The target is a FlgD Ig-like domain-containing protein from Deinococcus.

Target sequence: MRRAALLFPLLLSGAPSHAPVQLFLPGALTATQPRVTLRVKGLETPGRSLTTGLCQVRYTVFDRQGRALIGYPNRSTLCAEVGLGMNTVRGTWGAFTLDLSPVRAAKLPAGTYLMTAHIQAQDWGNRLTLVSNTAALRVP

Starting antibody Fv, numbered sequentially along each chain: VH: QVQLVQSGAEVKKPGSSVKVSCKASGGTFSDATIHWVRQAPGQGLEWIGRILTILDITNYNQKFKGRATITADKSTSTAYMELSSLRSEDTAVYYCAREDIFDDYGFEYWGQGTLVTVSS VL: QIQLTQSPSSLSASVGDRVTITCSASSSGNDLYWYQQKPGKAPKAWIYYTSNLQSGVPSRFSGSGSGTDYTLTISSLQPEDFATYYCQQYGPSEDTFGGGTKVEIK

Backbone model:
Amino acid sequence: MRRAALLFPLLLSGAPSHAPVQLFLPGALTATQPRVTLRVKGLETPGRSLTTGLCQVRYTVFDRQGRALIGYPNRSTLCAEVGLGMNTVRGTWGAFTLDLSPVRAAKLPAGTYLMTAHIQAQDWGNRLTLVSNTAALRVP
Amino acid sequence: QVQLVQSGAEVKKPGSSVKVSCKASGGTFSDATIHWVRQAPGQGLEWIGRILTILDITNYNQKFKGRATITADKSTSTAYMELSSLRSEDTAVYYCAREDIFDDYGFEYWGQGTLVTVSS
Amino acid sequence: QIQLTQSPSSLSASVGDRVTITCSASSSGNDLYWYQQKPGKAPKAWIYYTSNLQSGVPSRFSGSGSGTDYTLTISSLQPEDFATYYCQQYGPSEDTFGGGTKVEIK
């Protein structure tokens, strides 16, 4: 190797990016669930005030080939202008509820799909994008 | 608001490789599927492949499988397409295009194109 | 994999003419997309989901079709409409463009 130059996983001294929160979906889900909880963990010391909106807390469902099948809400969805707060203080937890009715309405063939959640947030007009882990979504 | 800016024109010899970059600004890169499309002089559009940036899932036109490699770097919001074992018939303008995973507007945004000339 | 056949490959028309371009798919059930390309420029998204106009596309354009047969129609051709038009479909693992239809001034 050469070596380990590109393999320096020593985050304690050189972490390059700073997400204010981490997003979690349950790793396994079923489409028969009416809702899913998106958990939000604060990562900052000290914290700040972040906001998002009803149309900016979103999810996408993909097939195993990576084709996006369902994105909700999308650009054509009308949402009330409501600010939703996010606590970024290290160790705090928050949550958002994701409505899976669009998934059931799509009547996808039975099988296993992939799902991610997304939040477009802002800090006094400065935009940032937050993405969850990938969940396995079963359609019975 | 989304803009895709591609790397500059290249002149290559047969048997070599080329790597074209596509840097995105505006929008959210993790919402993108980036497609690569080429157009030989006087010819139509030919789809090469795509990458779903959030999951790094790629799909290729079977014609290019084994020669084309599509990657993405989320930290720089840049997609890449590498084509190996170049031949004179690979002379074309190579485009990147962006589709949004939340919408079905198709290939809504296109880069300016990168001319790759393969000459012996 | 899906194959798209556009017809005609080129046509000549006068300003004011009604122009119809066809795209035939080798399999049914998929929605179709259209792109406009002028010489030396990247393609532009033009019609999505068979019949919906992209933002900024004039109302003289329309798209229709279902199954395997789709059309793009220009009701009254204008000078800025002279371009090449491509249809496109998403496939299960690969995406496909038609061969293009060049619309030229008569």

Every structure and binding effect here is a prediction model's presumably sensible guess, and none has been measured.

## Round 1

We begin with H:Ile101→Ala/L:Tyr90→Lys, where H: and L: mark the antibody's heavy and light chains; target residues carry no prefix. The variant is less likely to bind, by the model. Neither it nor the start has a reliable placement on the target, so contacts cannot tell us why.

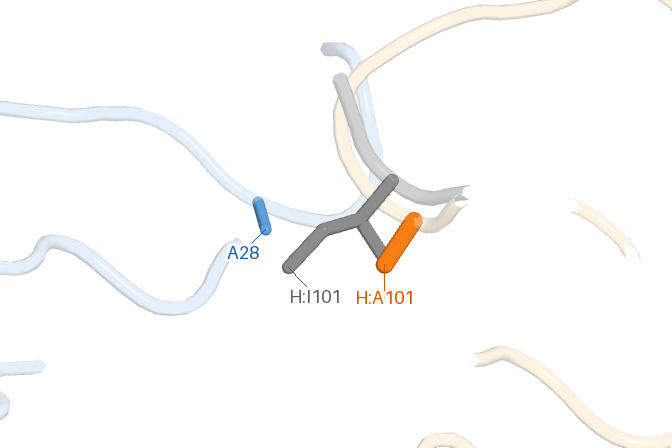
H:Ile101→Ala near Ala28, with the old binder laid onto the new pose, the old side chain gray, the new one orange and the target blue. The close-ups each come from a single predicted structure, whose polar contacts are dashed; a bond that most other predictions lack is treated as absent in the text.

## Round 2

H:Asp31→Ala is predicted to bind more weakly than the start. It removes a negative charge from CDR-H1, but the pose remains too uncertain to interpret.

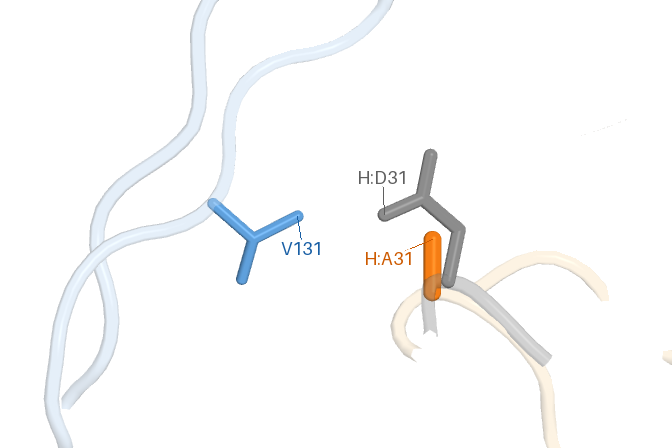
H:Asp31→Ala near Val131, with the old binder laid onto the new pose.

## Round 3

With H:Phe102→Tyr/L:Tyr90→Leu, the modelled interaction gets weaker. CDR-H3 gains a hydroxyl and CDR-L3 loses a ring, again without dependable contacts to read.

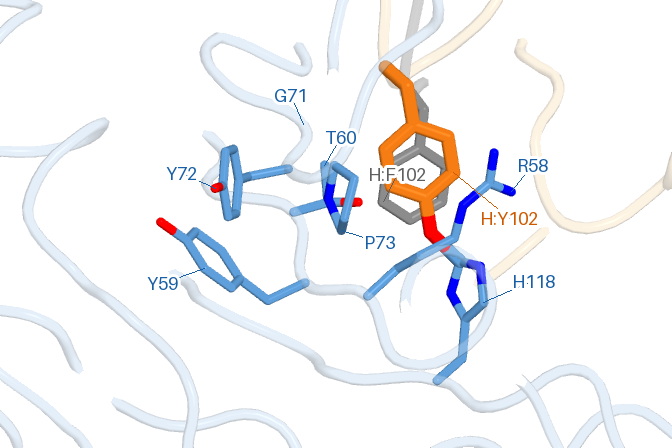
H:Phe102→Tyr among Arg58, Tyr59, Gly71 and His118.

## Round 4

Next, H:Ser30→Leu/H:Leu55→Tyr/H:Glu108→Gln makes binding less likely, by the model. All three heavy-chain loops change, the placement stays unresolved, and we keep the start.

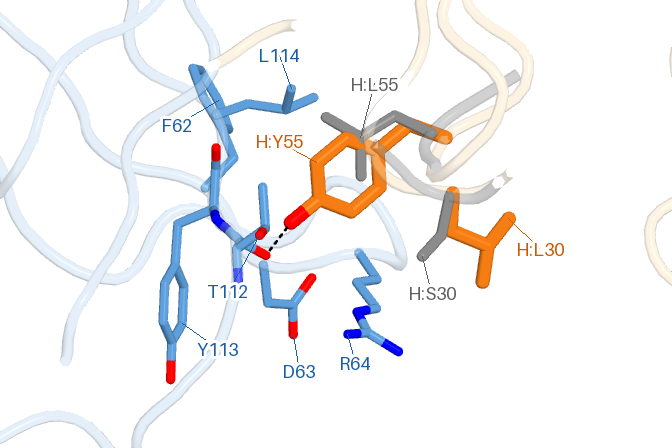
H:Leu55→Tyr and H:Ser30→Leu near Phe62, Arg64 and Leu114, with the old binder laid onto the new pose.

## Round 5

H:Asp104→Met is predicted to bind far more tightly. The model now settles on a pose, with this CDR-H3 methionine lying against Ala68, Leu69 and Ile70. That stretch is nonpolar, so it probably welcomes a flexible hydrophobic side chain where burying a carboxylate would be costly. This becomes the best design so far.

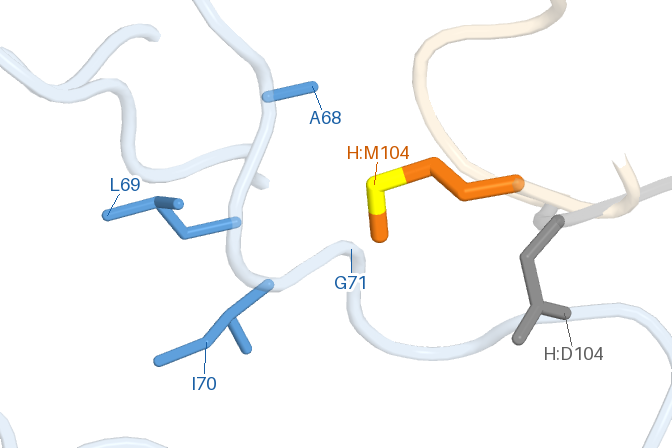
H:Asp104→Met beside Ala68, Leu69, Ile70 and Gly71.

## Round 6

Adding H:Thr28→Ser/H:Ile54→Val/L:Asp31→Arg makes the modelled interaction much stronger. L:Arg31 hydrogen-bonds to the backbone of Ala68 and Leu69, whereas the shorter aspartate has no lasting contact. H:Ser28 bonds to Thr129 in place of threonine's bond to Gln120. H:Val54 keeps His118 but leaves Val131, and H:Asp31 gains a hydrogen bond to His118. We cannot divide the credit, and all three mutations carry forward.

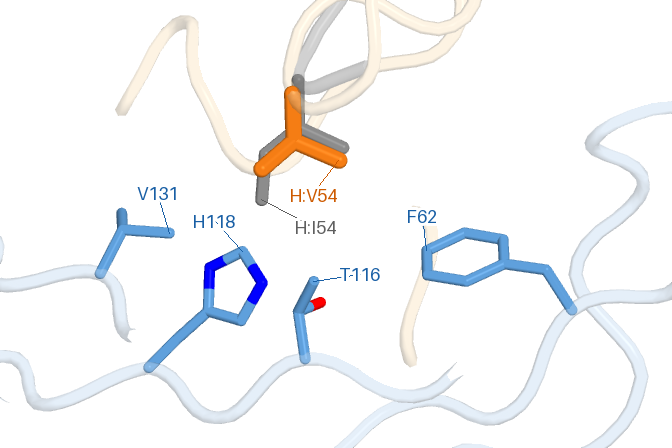
H:Ile54→Val with Phe62, Thr116, His118 and Val131.

## Round 7

H:Val54→Leu/L:Pro92→Glu leaves predicted binding about the same. Leucine reaches beyond His118 to Phe62, Thr116 and Val131, while L:Glu92 stays peripheral. Hydrogen bonds to Thr129 and His118 disappear, as does the contact of H:Leu55 with Thr134, perhaps offsetting the extra packing. We keep the round 6 design.

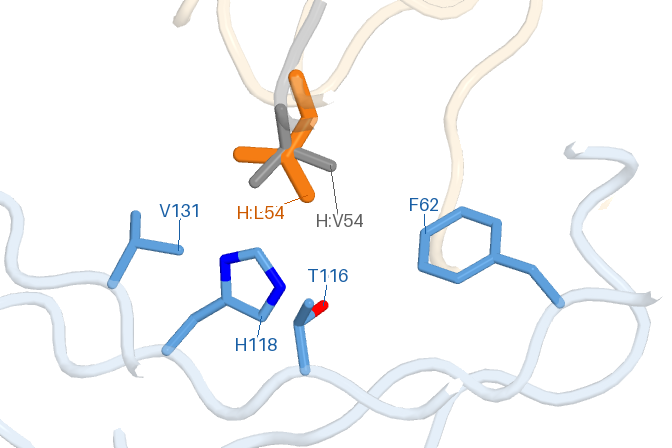
H:Val54→Leu with Phe62, Thr116, His118 and Val131.

## Round 8

The variant H:Ser30→Asn/H:Ile101→Leu/L:Arg31→Val is far less likely to bind, by the model, and its pose becomes uncertain. Beforehand, H:Ile101 rests on Thr60 and Phe62 and L:Arg31 bonds to the target backbone, while H:Ser30 only grazes the surface. Leucine branches differently and valine's side chain cannot donate hydrogen bonds, so either could be responsible.

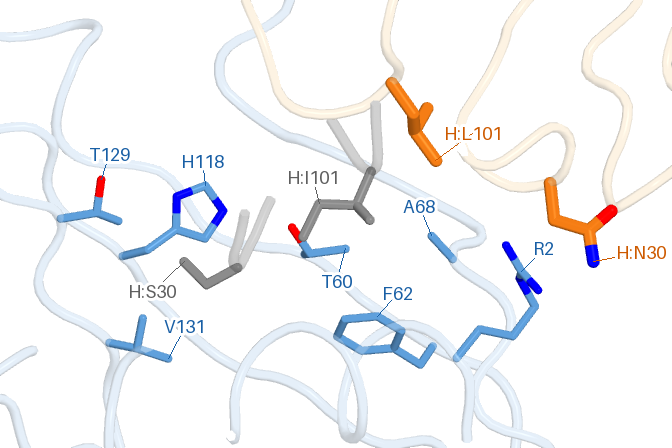
H:Ile101→Leu and H:Ser30→Asn with Thr60, Phe62, His118 and Thr129.

## Round 9

With H:Val54→Ile/L:Arg31→Asn, the antibody is predicted to bind more weakly. Isoleucine recovers Val131, but H:Asp31 loses its bond to His118. L:Asn31 makes neither of arginine's backbone bonds, suggesting that this position needs reach as well as polarity, although the two mutations are not separated.

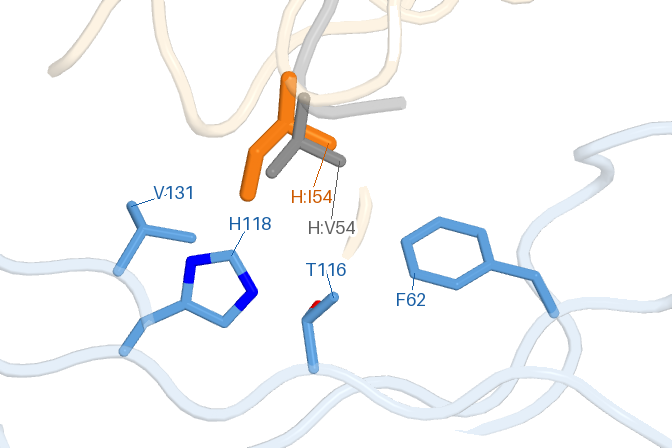
H:Val54→Ile with Phe62, Thr116, His118 and Val131.

## Round 10

After H:Phe102→Gln, the modelled interaction is essentially unchanged. The ring lies against Arg58, Tyr59, Gly71 and His118; glutamine keeps some packing and hydrogen-bonds to Arg58, Thr60 and the backbone of Tyr59 and Pro73. Meanwhile, H:Val54 leaves His118 and H:Ile101 loses its backbone bond to Thr60. It looks like an even trade, and phenylalanine stays.

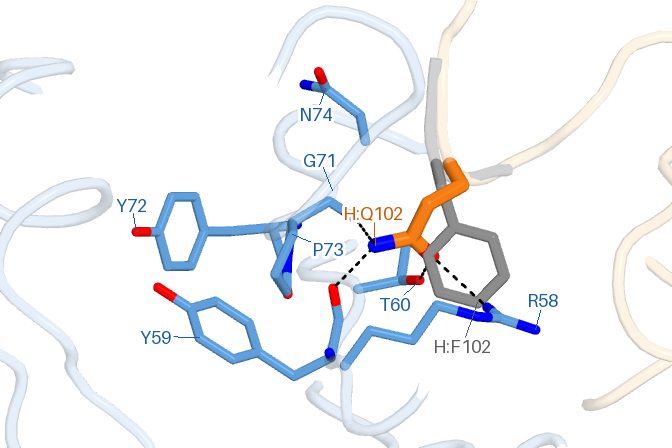
H:Phe102→Gln among Arg58, Tyr59, Thr60, Gly71 and Pro73.

## Round 11

L:Pro92→Gln is about as likely to bind, by the model, and is not adopted. Both residues merely brush Asp63, Gln65 and Arg67, so little seems to depend on this side chain.

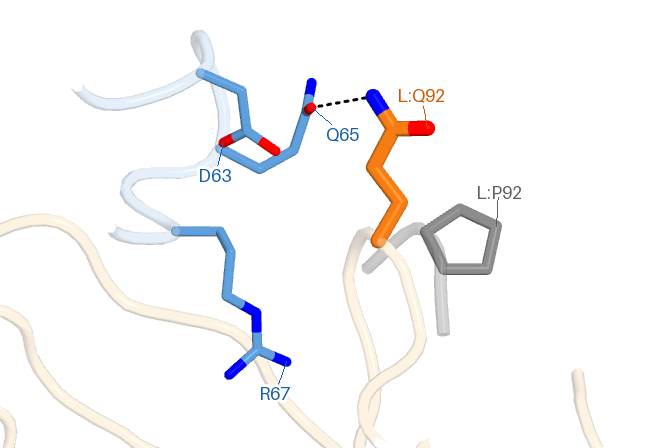
L:Pro92→Gln near Asp63, Gln65 and Arg67.

## Round 12

Predicted binding with H:Asn59→Ala/H:Asp103→Thr holds level. Threonine gives up the salt bridge to Arg75 but sits against it and Asn74, and alanine drops a faint contact with Gln65. New hydrogen bonds, from H:Arg50 to the Gln65 backbone and H:Tyr105 to Ser76, may balance those lost at Thr129 and His118. Neither mutation is kept.

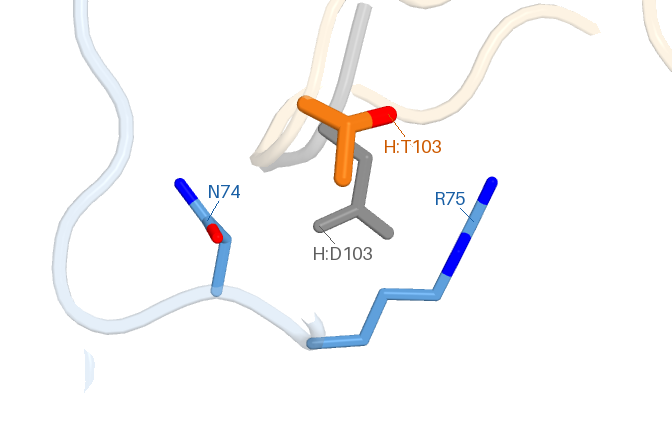
H:Asp103→Thr beside Asn74 and Arg75.

## Round 13

H:Ser28→Thr/H:Leu52→Phe/H:Asn59→Leu makes the modelled interaction much weaker, leaving no trustworthy pose. H:Leu52 sits against Phe62 and Gly66, where a rigid ring may not fit. Threonine is compatible with the round 5 pose and seems a less likely culprit, but we cannot exclude H:Leu59.

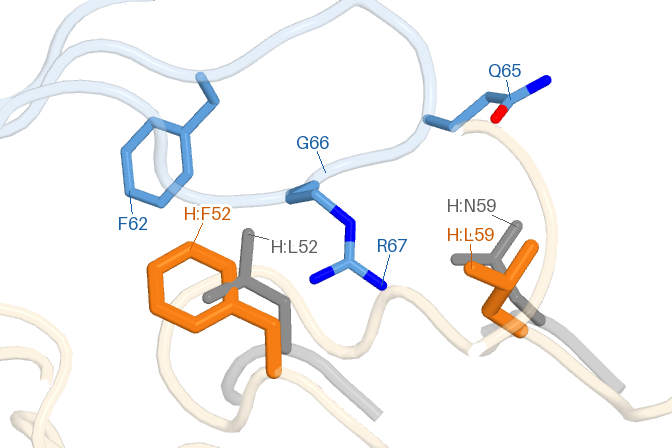
H:Leu52→Phe and H:Asn59→Leu with Phe62, Gln65, Gly66 and Arg67.

## Round 14

On its own, H:Leu55→Tyr is predicted to bind far more weakly. Leucine nestles among Phe62, Leu114 and Thr134; with tyrosine, the model can no longer place the antibody reliably. This largely nonpolar patch probably lacks room for a ring tipped with a hydroxyl.

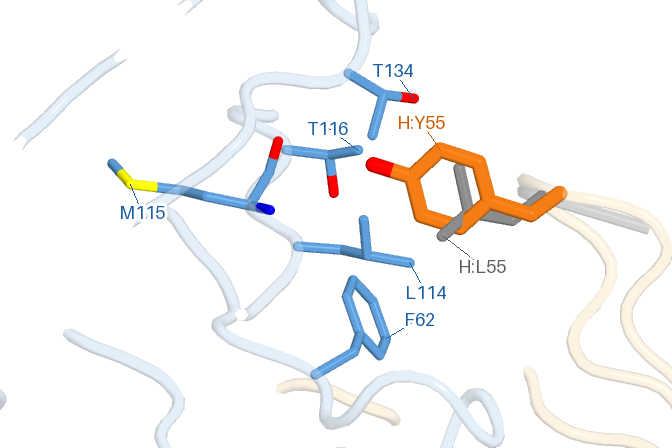
H:Leu55→Tyr near Phe62, Leu114 and Thr134, with the variant laid onto the earlier design's pose.

## Round 15

For H:Asp103→Arg/L:Arg31→Lys, the model finds binding less likely. Neither new residue holds a stable contact, both salt bridges to Arg75, from H:Asp103 and H:Glu108, vanish, and H:Phe102 leaves Gly71. Since neutral threonine is tolerated in round 12, repulsion between H:Arg103 and Arg75 is plausible. Losing the backbone bonds of L:Arg31 may also matter.

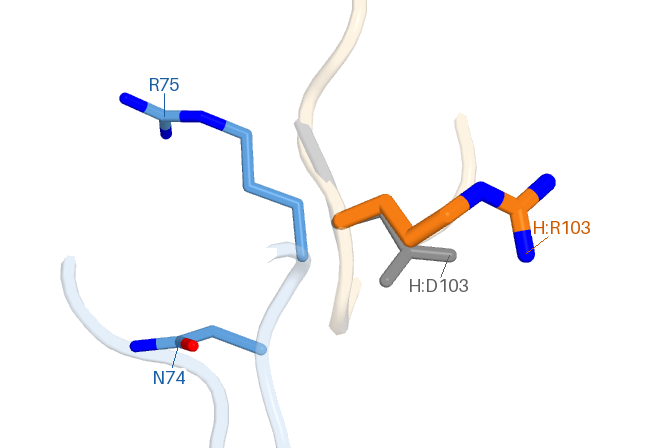
H:Asp103→Arg beside Asn74 and Arg75.

## Round 16

With H:Leu52→Ala/L:Tyr90→Ser, the modelled interaction gets stronger. Alanine withdraws from Phe62 and only skims Gly66, while H:Val54 gains Phe62 and Thr116, and H:Arg50 meets Arg67. L:Ser90 replaces tyrosine's packing against Arg67 with a backbone hydrogen bond, as L:Gly91 loses its own. Smaller side chains may let their neighbours settle closer. The pair joins the best design so far.

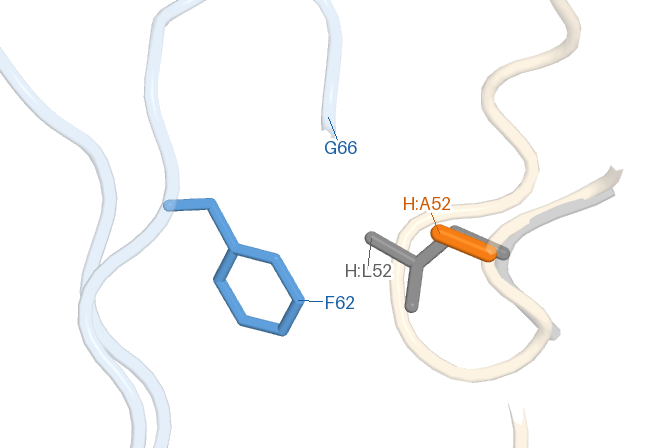
H:Leu52→Ala beside Phe62 and Gly66.

## Round 17

H:Ser28→Thr/H:Leu55→Ile is predicted to bind about as tightly, and is not kept. These conservative swaps preserve the contacts with Thr129, Phe62 and Thr134. Elsewhere, gains at Gln65 and Arg67 may compensate for the lost bond between H:Asp31 and His118.

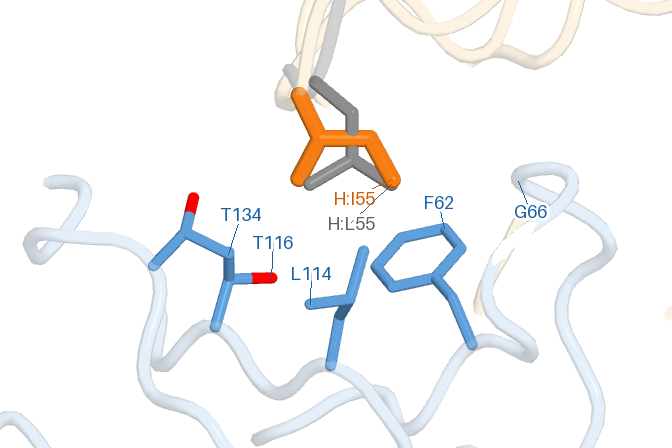
H:Leu55→Ile with Phe62, Leu114 and Thr134.

The best design overall comes from round 16 and is predicted to bind far more tightly than the start. It carries H:Thr28→Ser/H:Leu52→Ala/H:Ile54→Val/H:Asp104→Met/L:Asp31→Arg/L:Tyr90→Ser.

Final sequence: VH: QVQLVQSGAEVKKPGSSVKVSCKASGGSFSDATIHWVRQAPGQGLEWIGRIATVLDITNYNQKFKGRATITADKSTSTAYMELSSLRSEDTAVYYCAREDIFDMYGFEYWGQGTLVTVSS VL: QIQLTQSPSSLSASVGDRVTITCSASSSGNRLYWYQQKPGKAPKAWIYYTSNLQSGVPSRFSGSGSGTDYTLTISSLQPEDFATYYCQQSGPSEDTFGGGTKVEIK

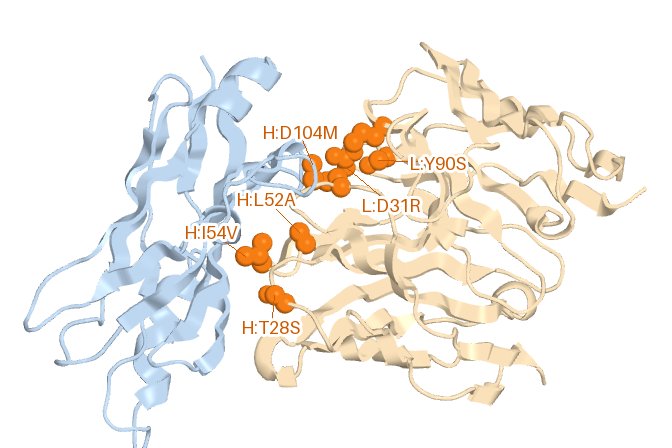
The final complex, with the target pale blue, the binder pale orange and side chains that differ from the start as orange spheres.

So what does this target want? The predictions favor hydrophobic side chains across its strands. The clearest case is H:Met104 against Ala68, Leu69 and Ile70. Around Phe62, they favor aliphatic residues, H:Ile101, H:Val54 and leucine or isoleucine at H:55, with small residues at H:52 and L:90 supported as a pair. H:102 accepts either phenylalanine's packing or glutamine's hydrogen bonds.

Around that core, the predictions favor L:Arg31 reaching the Ala68 backbone, though it is never tested alone, and acidic residues facing arginines: H:Asp31 at Arg58, and H:Asp103 and H:Glu108 at Arg75, with threonine tolerated at H:103. They argue against aspartate at H:104 and tyrosine at H:55 and, less certainly, against a bulky ring at H:52 or a positive charge at H:103.